# Fitting a minibinder to the helices of NarX

The histidine kinase domain of NarX, the nitrate/nitrite sensor of Escherichia coli, poses a problem of mixed chemistry. Along its helices, greasy side chains lie among polar and charged ones, and a partner that covers one kind must also accommodate the others. Here an 88-residue minibinder with three helices faces that surface.

Target sequence: TIARELHDSIAQSLSCMKMQVSCLQMQGDALPESSRELLSQIRNELNASWAQLRELLTTFRLQLTEPGLRPALEASCEEYSAKFGFPVKLDYQLPPRLVPSHQAIHLLQIAREALSNALKHSQASEVVVTVAQNDNQVKLTVQDNGCGVPENAIRSNHYGMIIMRDRAQSLRGDCRVRRRESGGTEVVVTFIPEK

Starting binder sequence: GKAEIEEQKEKAEALFKEMREANKEYQEKFAGASPEEQVELLKERVELLEEHIEELADIMFKAYAAIDDNDDDDQAFKDMLQFFIDNF

Modelled complex:
Amino acid sequence: TIARELHDSIAQSLSCMKMQVSCLQMQGDALPESSRELLSQIRNELNASWAQLRELLTTFRLQLTEPGLRPALEASCEEYSAKFGFPVKLDYQLPPRLVPSHQAIHLLQIAREALSNALKHSQASEVVVTVAQNDNQVKLTVQDNGCGVPENAIRSNHYGMIIMRDRAQSLRGDCRVRRRESGGTEVVVTFIPEK
Amino acid sequence: GKAEIEEQKEKAEALFKEMREANKEYQEKFAGASPEEQVELLKERVELLEEHIEELADIMFKAYAAIDDNDDDDQAFKDMLQFFIDNF
């Protein structure tokens, strides 16, 4: 019931608005340039919102079907390997169940957003996900060897950066994104696992 | 526990009511608006929808965090999420 109501309220609204944007775009020069530019921005925002919602549901789906952080990361790396056309390497160094379910889901969402960003921006030939413990902290990194994220994107409140920062806040941890000196991008998440 | 899951269900119900009302108001204004006004209405609606999606995400994460591994509520909530995921 709640799930059906969510579908009707959000998915139908998104689909309807995408159709309305498309209809308005077909008017072309009948709209002022400022309206056309705004409409393009709106289309991008709708696509981003749809992607956000889909990713949210995928994250929960992975936790429900392959419980535990490691299996979910393995599934995510396999999925992105297919999209990249080369194997995404997973280096998982944590003991089982170190990260409780309620933290694992936030970490999974950050990892998947980082993988998505690498796919969209990097033209990479190597992507590595590493999960390790350093003292009493868990550290996850996603590294690529591509062209690197622009510095202005790192500092901005761009949609993907907002998601990763929000999830890191939920972990009471830290998330940093930077260009690698060797080329490419590195996303680093650190937090203290709860009991 | 069960009390916190029920709290998140109540928040979800309130959110769905708010979303339905916002959508109804938006569609009525959109239908009567010029194309330029329709673009502005779309911008406002998209921003509101983004806020609602963030609120939904928070509700889902908090409800999921409240699940006890050995609780019957765990399975019922997981079944509901699976149904939504399968039909979305």
């Amino acid at each position: 019931t709640i799930a059906r109501e969510l579908h009707d309220s959000i998915a139908q609204s998104l689909s309807c608005m995408k159709m309305q944007v498309s209809c308005l775009q077909m008017q072309g020069d009948a709209l002022p340039e400022s309206s056309r530019e705004l409409l393009s921005q709106i289309r991008n925002e709708l696509n981003a919102s749809w992607a956000q919602l889909r990713e949210l549901l995928t994250t929960f789906r992975l936790q429900l079907t392959e419980p535990g952080l490691r299996p979910a990361l393995e599934a995510s790396c396999e999925e992105y390997s297919a999209k990249f056309g080369f194997p995404v390497k997973l280096d998982y160094q944590l003991p089982p169940r170190l990260v409780p379910s309620h933290q694992a889901i936030h970490l999974l969402q950050i990892a998947r957003e980082a993988l998505s960003n690498a796919l969209k921006h990097s033209q990479a030939s190597e992507v590595v996900v590493t999960v390790a413990q350093n003292d009493n902290q868990v550290k996850l990194t996603v590294q690529d060897n591509g062209c690197g994220v622009p510095e202005n994107a790192i500092r901005s409140n761009h949609y993907g950066m907002i998601i990763m920062r929000d999830r890191a806040q939920s972990l009471r941890g830290d998330c940093r994104v930077r260009r690698r000196e060797s080329g490419g991008t590195e996303v680093v998440v650190t937090f203290i696992p709860e009991k | 526990g069960k009390a916190e899951i029920e709290e998140q269900k109540e928040k979800a119900e309130a959110l769905f009511k708010e979303m339905r009302e916002a959508n109804k108001e938006y569609q009525e204004k959109f239908a009567g608006a010029s194309p330029e006004e329709q673009v502005e209405l779309l911008k406002e609606r998209v921003e509101l929808l983004e806020e609602h999606i963030e609120e939904l995400a928070d509700i889902m994460f908090k409800a999921y965090a409240a699940i006890d591994d050995n609780d019957d509520d765990d399975q019922a909530f997981k079944d509901m999420l699976q149904f939504f995921i399968d039909n979305f």

All structures and outcomes below are computed, and none has been confirmed by experiment. Each variant adds substitutions to the template, the best design so far, and is compared with it. Substitutions always belong to the binder, and target residues are marked as target or NarX.

## 1. Q27W, F30K and F61D

In the starting binder, Q27 hydrogen-bonds to target Q20, F30 rests on target Q20 and L24, and F61 nestles among target L56, F60, I105, H106 and R167. Introducing these substitutions sharply decreases predicted affinity.

W27 meets target Q20 without the hydrogen bond, K30 only grazes it, and D61 retains just target F60. Putting charges where aromatic rings covered nonpolar surface is the likely cost. The template stays.

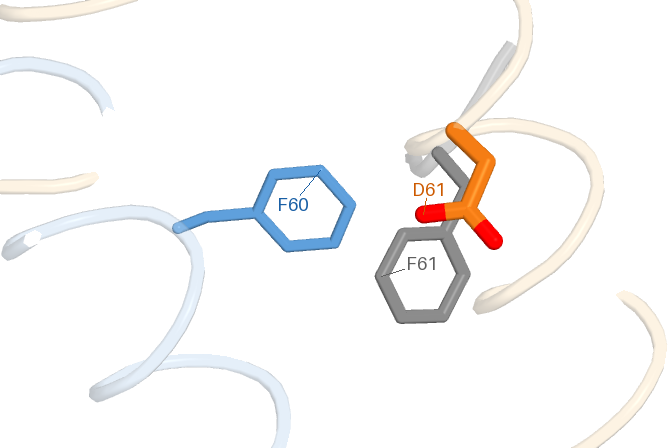
F61D beside target F60, with the old side chain gray, the new one orange and the target blue. Dashes in these pictures mark polar contacts in a single prediction; a bond that most other predictions lack is treated as absent in the text.

## 2. V39D, L42S and N87S

On helix 2, binder V39 contacts target L38 and L39, and binder L42 contacts target M17, V21 and I42. Binder N87 brushes target H7. For this trio, the predicted consequence is much worse binding.

No reliable pose emerges, so new contacts cannot be read. Plausibly, aspartate and serine are too polar for this greasy patch.

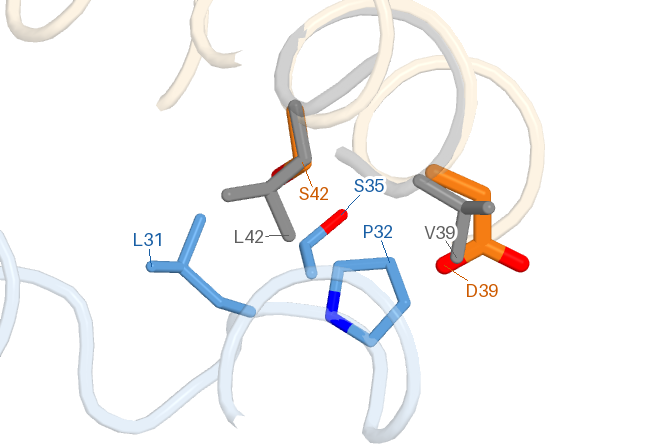
L42S and V39D with target L31, P32 and S35, the old binder overlaid on the new pose.

## 3. V39W, M60A and F84I

Binder V39 lies against target L38 and L39, M60 against target L56 and F60, and F84 against target L6 and L57. I'd call this set a heavy loser for predicted binding.

Again the placement is uncertain. Tryptophan may overfill valine's space while the smaller replacements leave gaps, but these effects cannot be separated.

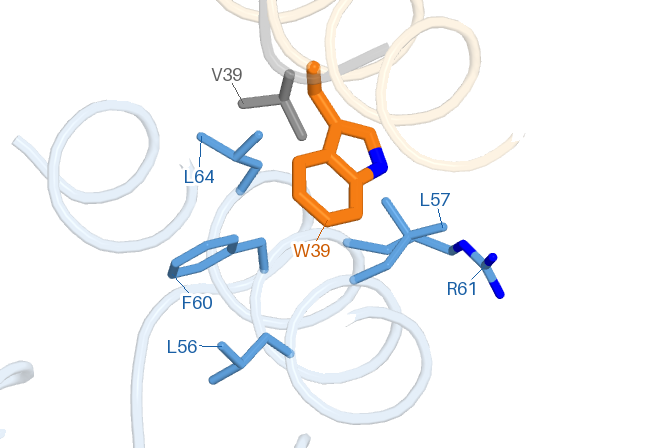
V39W with target L56, L57, F60, R61 and L64, the old binder overlaid on the new pose.

## 4. E40L, V46M and F61V

Binder E40 skims target L38, V46 meets target E45 and L46, and F61 fills the pocket around target F60 and I105. Bearing these substitutions, the binder probably binds less strongly in the prediction.

L40 remains peripheral and M46 adds target I42, but V61 reaches only target L56. This suggests that position 61 needs reach as well as nonpolar character.

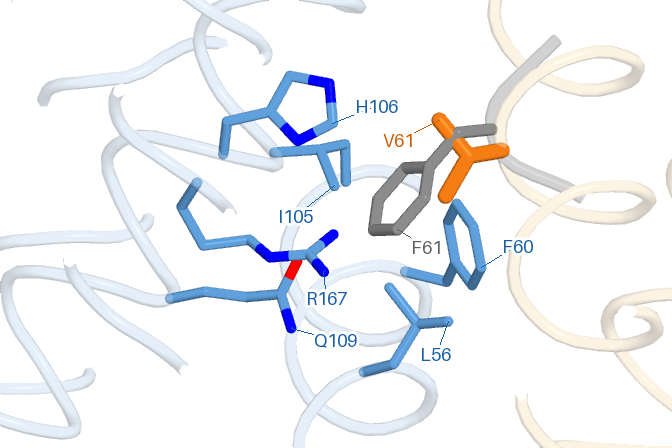
F61V among target L56, F60, I105, H106, Q109 and R167.

## 5. L49F, E50H and F88V

Binder L49 touches target L14 and M17, E50 sits near the like charge of target E45, and terminal F88 touches target A11, L53 and L57. Introducing these substitutions increases predicted affinity, and all three enter the template.

F49 spans target I10, M17 and S49. H50 hydrogen-bonds to target S49 and leans on target Y159. V88 contacts target W50, L53 and L57 while its backbone hydrogen-bonds to that of target I10 and A11. Relieving the repulsion plausibly helps, although no substitution can claim the gain alone.

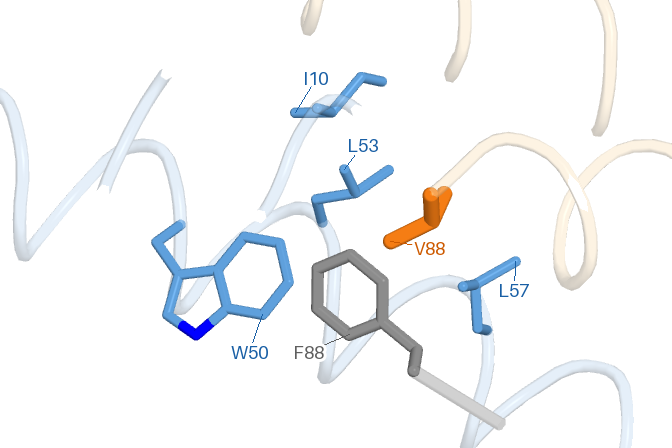
F88V with target I10, W50, L53 and L57, the old binder overlaid on the new pose.

## 6. K24F, E36I and Y64M

Binder K24 has no steady partner, and E36 touches target P32. Binder Y64 lies among target F60, Q63, S101 and I105, hydrogen-bonding to the glutamine. The computed consequence here is that binding worsens.

F24 reaches target R4 and I36 keeps target P32. M64 keeps tyrosine's neighbors but lacks its hydrogen bond and ring. A flexible chain may fill this spot less well than a flat ring.

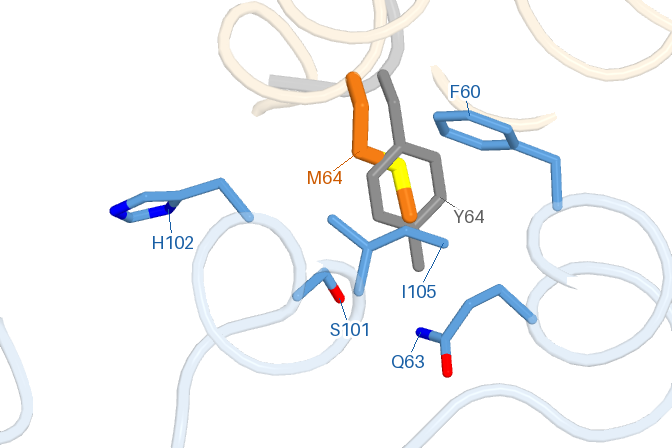
Y64M among target F60, Q63, S101, H102 and I105.

## 7. V39S, L81M and F84I

Binder V39 contacts target S35, L38 and L39. On helix 3, L81 contacts target F60 and R61, and F84 contacts target L57. I'd call this combination a loser for predicted binding, by a wide margin.

The binder shifts, with S39 hydrogen-bonding to target Q25, M81 on target F60 and I84 on target L57. Every replacement of V39 accompanies a large loss, which suggests an anchor, though it never changes alone.

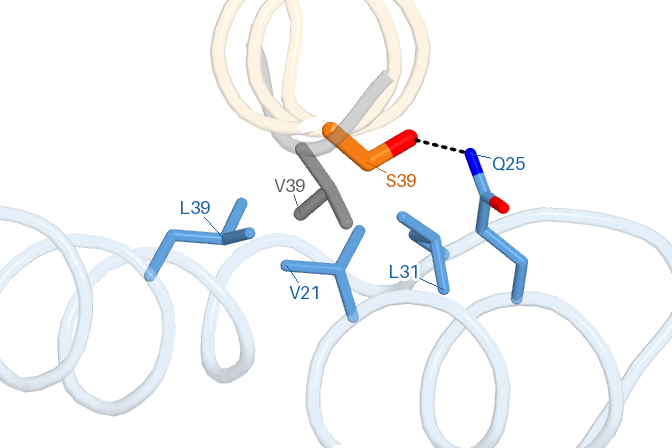
V39S with target V21, Q25, L31 and L39, the old binder overlaid on the new pose.

## 8. N23H, Y64F and V88F

Binder N23 grazes target S13, Y64 hydrogen-bonds to target Q63, and V88 sits against target W50, L53 and L57. Bearing these substitutions, the binder is predicted to bind about as strongly, so the template stays.

H23 hydrogen-bonds to target S13. F64 loses its link to target Q63 but still covers target F60 and I105. F88 keeps valine's nonpolar partners without the backbone hydrogen bonds. Either the lost bonds matter little, or gains offset them.

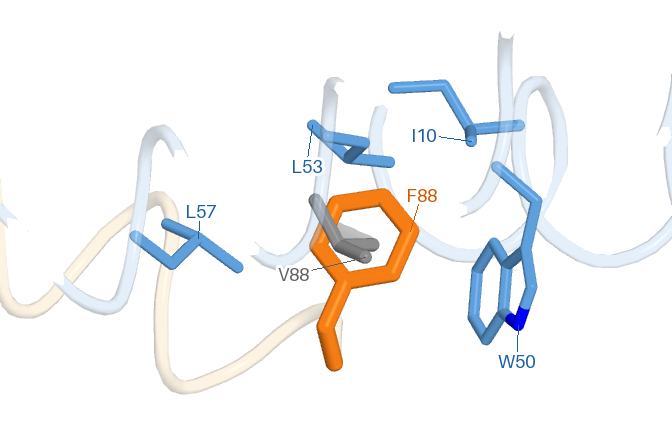
V88F beside target I10, W50, L53 and L57.

## 9. E40K, V46L and V88I

Binder E40 scarcely reaches target L38, V46 contacts target I42, E45 and L46, and V88 pairs its backbone with target I10 and A11. Introducing these substitutions leaves predicted affinity essentially unchanged, and none is kept.

K40 finds no lasting partner, L46 keeps valine's neighbors, and I88 settles against target H7, A11 and W50. Positions 46 and 88 appear to tolerate slightly larger aliphatic groups.

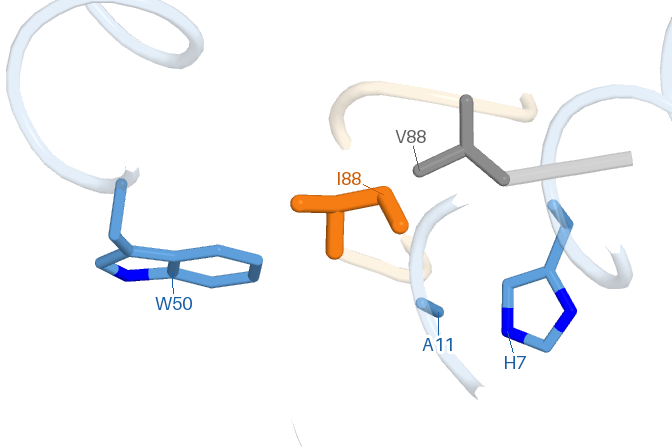
V88I with target H7, A11 and W50, the old binder overlaid on the new pose.

## 10. R45Y, F49L and L56Y

Binder R45 lies on target M17, F49 bridges target I10, M17 and S49, and binder L56 lightly touches target I10, L53 and L56. With this trio, modelled binding worsens.

Y45 adds a hydrogen bond to target S13, Y56 extends to target L6 and H7, and L49 moves to target S13 and L14. Losing phenylalanine's bridge may outweigh the additions, or the tyrosines may crowd the interface.

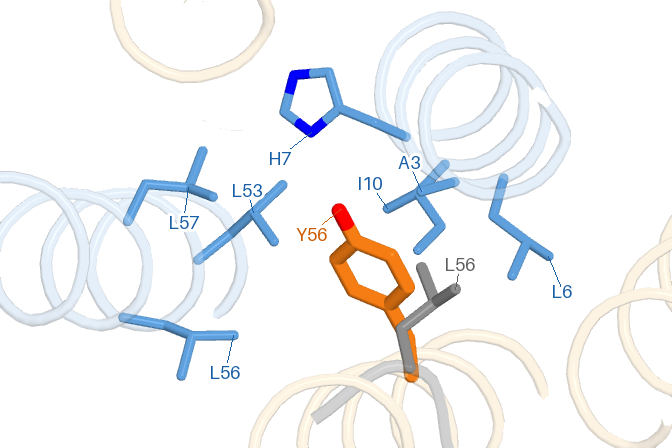
L56Y among target L6, H7, I10, L53 and L56.

## 11. N23F, V46L and H50K

Binder N23 skims target S13, V46 meets target I42, E45 and L46, and H50 engages target S49 and Y159. I'd call these substitutions neutral for predicted binding, and the template stands.

F23 covers target S13, C16 and M17, binder L46 keeps the same partners, and K50 forms a salt bridge with target E45. Position 50 seems to have more than one workable answer to its acidic neighbor.

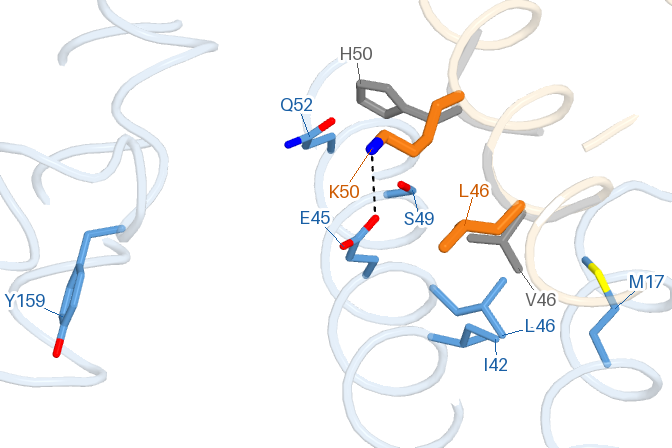
V46L and H50K with target I42, E45, L46, S49 and Y159.

## 12. N23H, A57S and L81Y

Binder N23 is only just in reach of target S13, A57 touches target L56, and L81 touches target F60 and R61. Bearing these substitutions, the binder is expected to bind slightly more strongly, and it becomes the template.

H23 settles onto target S13, and S57 keeps target L56. Y81 adds target L57 and L64, hydrogen-bonding to the backbone of the former. Tyrosine's reach and hydroxyl offer a plausible, unisolated explanation.

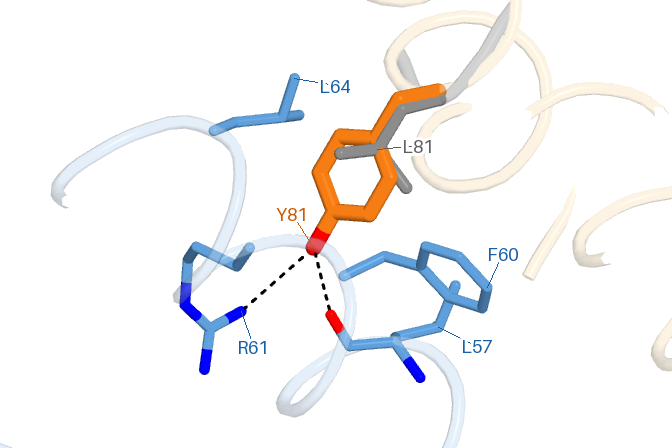
L81Y beside target L57, F60, R61 and L64.

## 13. H23F, P35L and Y64H

Binder H23 contacts target S13, P35 contacts target Q27, and Y64 hydrogen-bonds to target Q63. Introducing these substitutions leaves computed affinity about the same, so none carries forward.

F23 adds target C16 and M17, and L35 stays on target Q27. H64 loses target Q63 but retains target F60, S101 and I105. Together with variants 6 and 8, this suggests that a ring matters more than a hydroxyl at position 64.

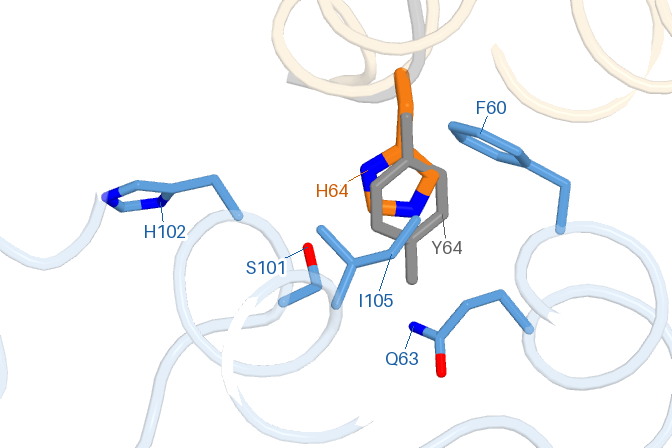
Y64H among target F60, Q63, S101, H102 and I105.

## 14. P35L, F61Y and Y81L

Binder P35 touches target Q27, F61 occupies its pocket by target I105, and Y81 bonds to the backbone of target L57. Here the prediction is that binding holds, and the template is unchanged.

L35 adds target L31, Y61 keeps the pocket and hydrogen-bonds to target Q109, and L81 retreats to target F60 and R61. Small gains may balance a small loss.

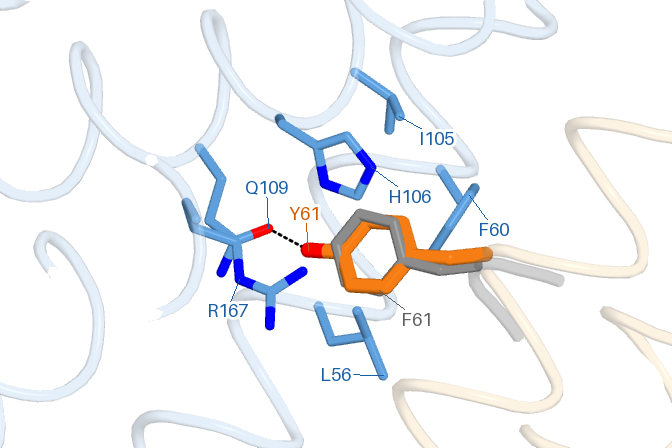
F61Y among target L56, F60, I105, H106, Q109 and R167.

## 15. P35L, R45M and D74L

Binder P35 rests on target Q27 and R45 on target M17, while D74 has no stable contact. I'd call this set a narrow winner for predicted binding, and all three join the template.

L35 and M45 keep the same partners, L74 brushes target L64, and binder Y26 gains target M17. Uncharged side chains may suit these greasy neighbors better, but the contacts single out no cause.

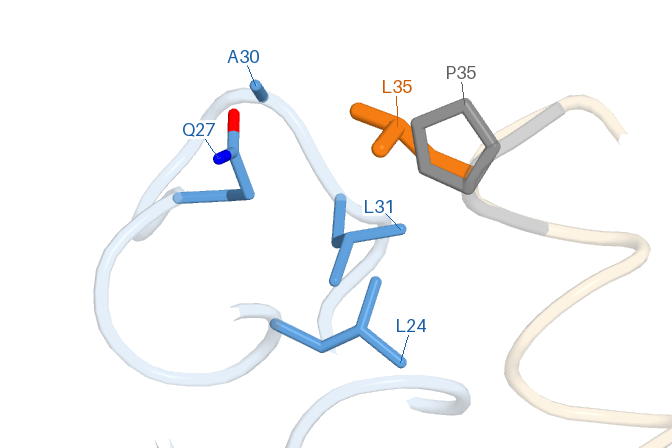
P35L beside target L24, Q27, A30 and L31.

## 16. F30N, F49W and Y81M

Binder F30 covers target Q20 and L24, F49 contacts target I10, L46 and S49, and Y81 bonds to the backbone of target L57. Bearing these substitutions, the binder is predicted to bind less strongly.

N30 hardly reaches target Q20, W49 turns toward target S13, L14 and M17, and M81 loses the backbone bond. Binder Y26 also loses its hydrogen bond to target Q20, so a loosened helix 1 may contribute.

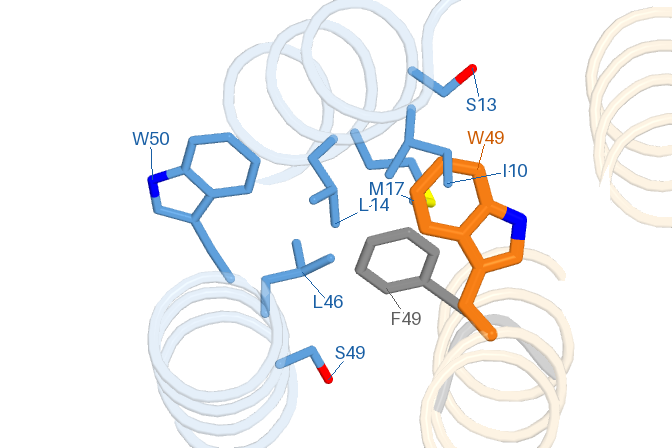
F49W among target I10, S13, L14, M17, L46 and S49.

## 17. R20K, H50E and L74D

Binder R20 touches target D8, H50 leans on target Y159, and L74 grazes target L64. Introducing these substitutions decreases predicted affinity.

K20 only skims target H7 and D8, D74 loses contact, and E50 sits near target E45. Repulsion between the two glutamates is a likely contributor, consistent with variants 5 and 11.

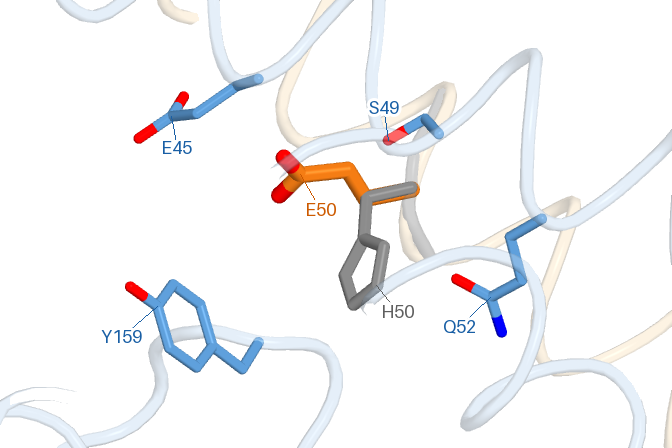
H50E beside target E45, S49, Q52 and Y159.

## 18. L35P, H50E and V88F

Binder L35 contacts target Q27, H50 contacts target Y159, and V88 contacts target W50, L53 and L57. The modelled consequence of these reversions is that binding worsens.

P35 makes only glancing contacts, F88 trades target W50 for target I10, and E50 again faces target E45. Since V88F is tolerated in variant 8, the charge clash is a likelier cause, perhaps helped by proline's looser fit.

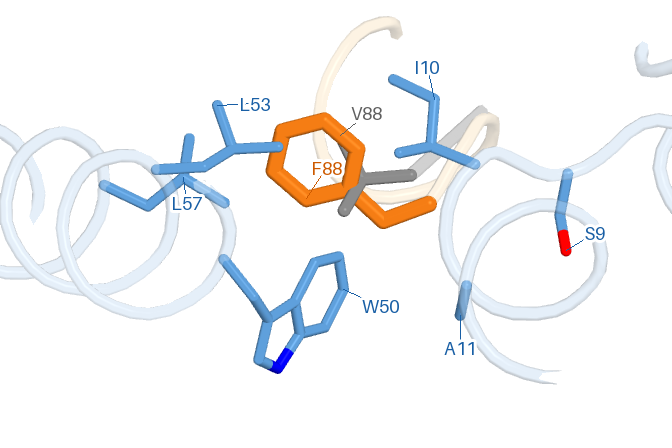
V88F among target S9, I10, A11, W50, L53 and L57.

## What NarX wants from a binder

The best design is variant 15, which carries N23H, P35L, R45M, L49F, E50H, A57S, D74L, L81Y and F88V. It is predicted to bind far better than the start, with a confidently modelled interface.

Final binder sequence: GKAEIEEQKEKAEALFKEMREAHKEYQEKFAGASLEEQVELLKEMVELFHEHIEELSDIMFKAYAAIDDNDDDLQAFKDMYQFFIDNV

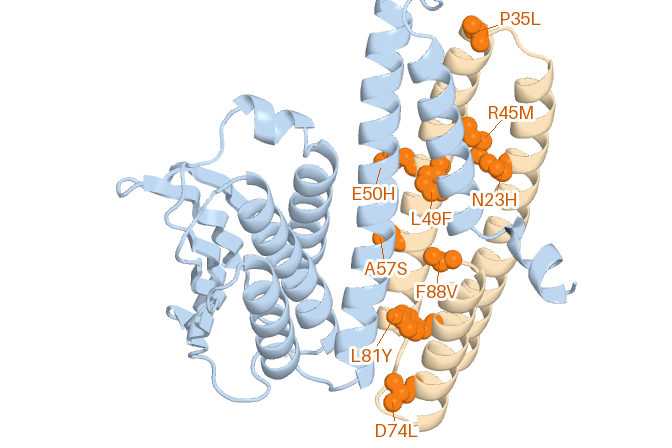
The final complex, with the target pale blue, the binder pale orange and side chains that differ from the start as orange spheres.

Because substitutions come in groups, each positional preference is an inference. The predictions favor a nonpolar stripe along binder helix 2: compact valine at 39, leucine at 42, valine or leucine at 46, and phenylalanine at 49. Near target F60 and I105 they favor rings, with phenylalanine or tyrosine at binder position 61, and tyrosine, phenylalanine or histidine at 64.

On the binder's flanks, they favor keeping F30 against target L24 and, modestly, tyrosine at 81 beside target L57. Binder positions 23 and 88 accept several side chains, and position 50 does well with histidine or lysine. The predictions disfavor glutamate there, next to target E45, as well as polar or bulky replacements for binder V39 and the loss of the ring at position 61.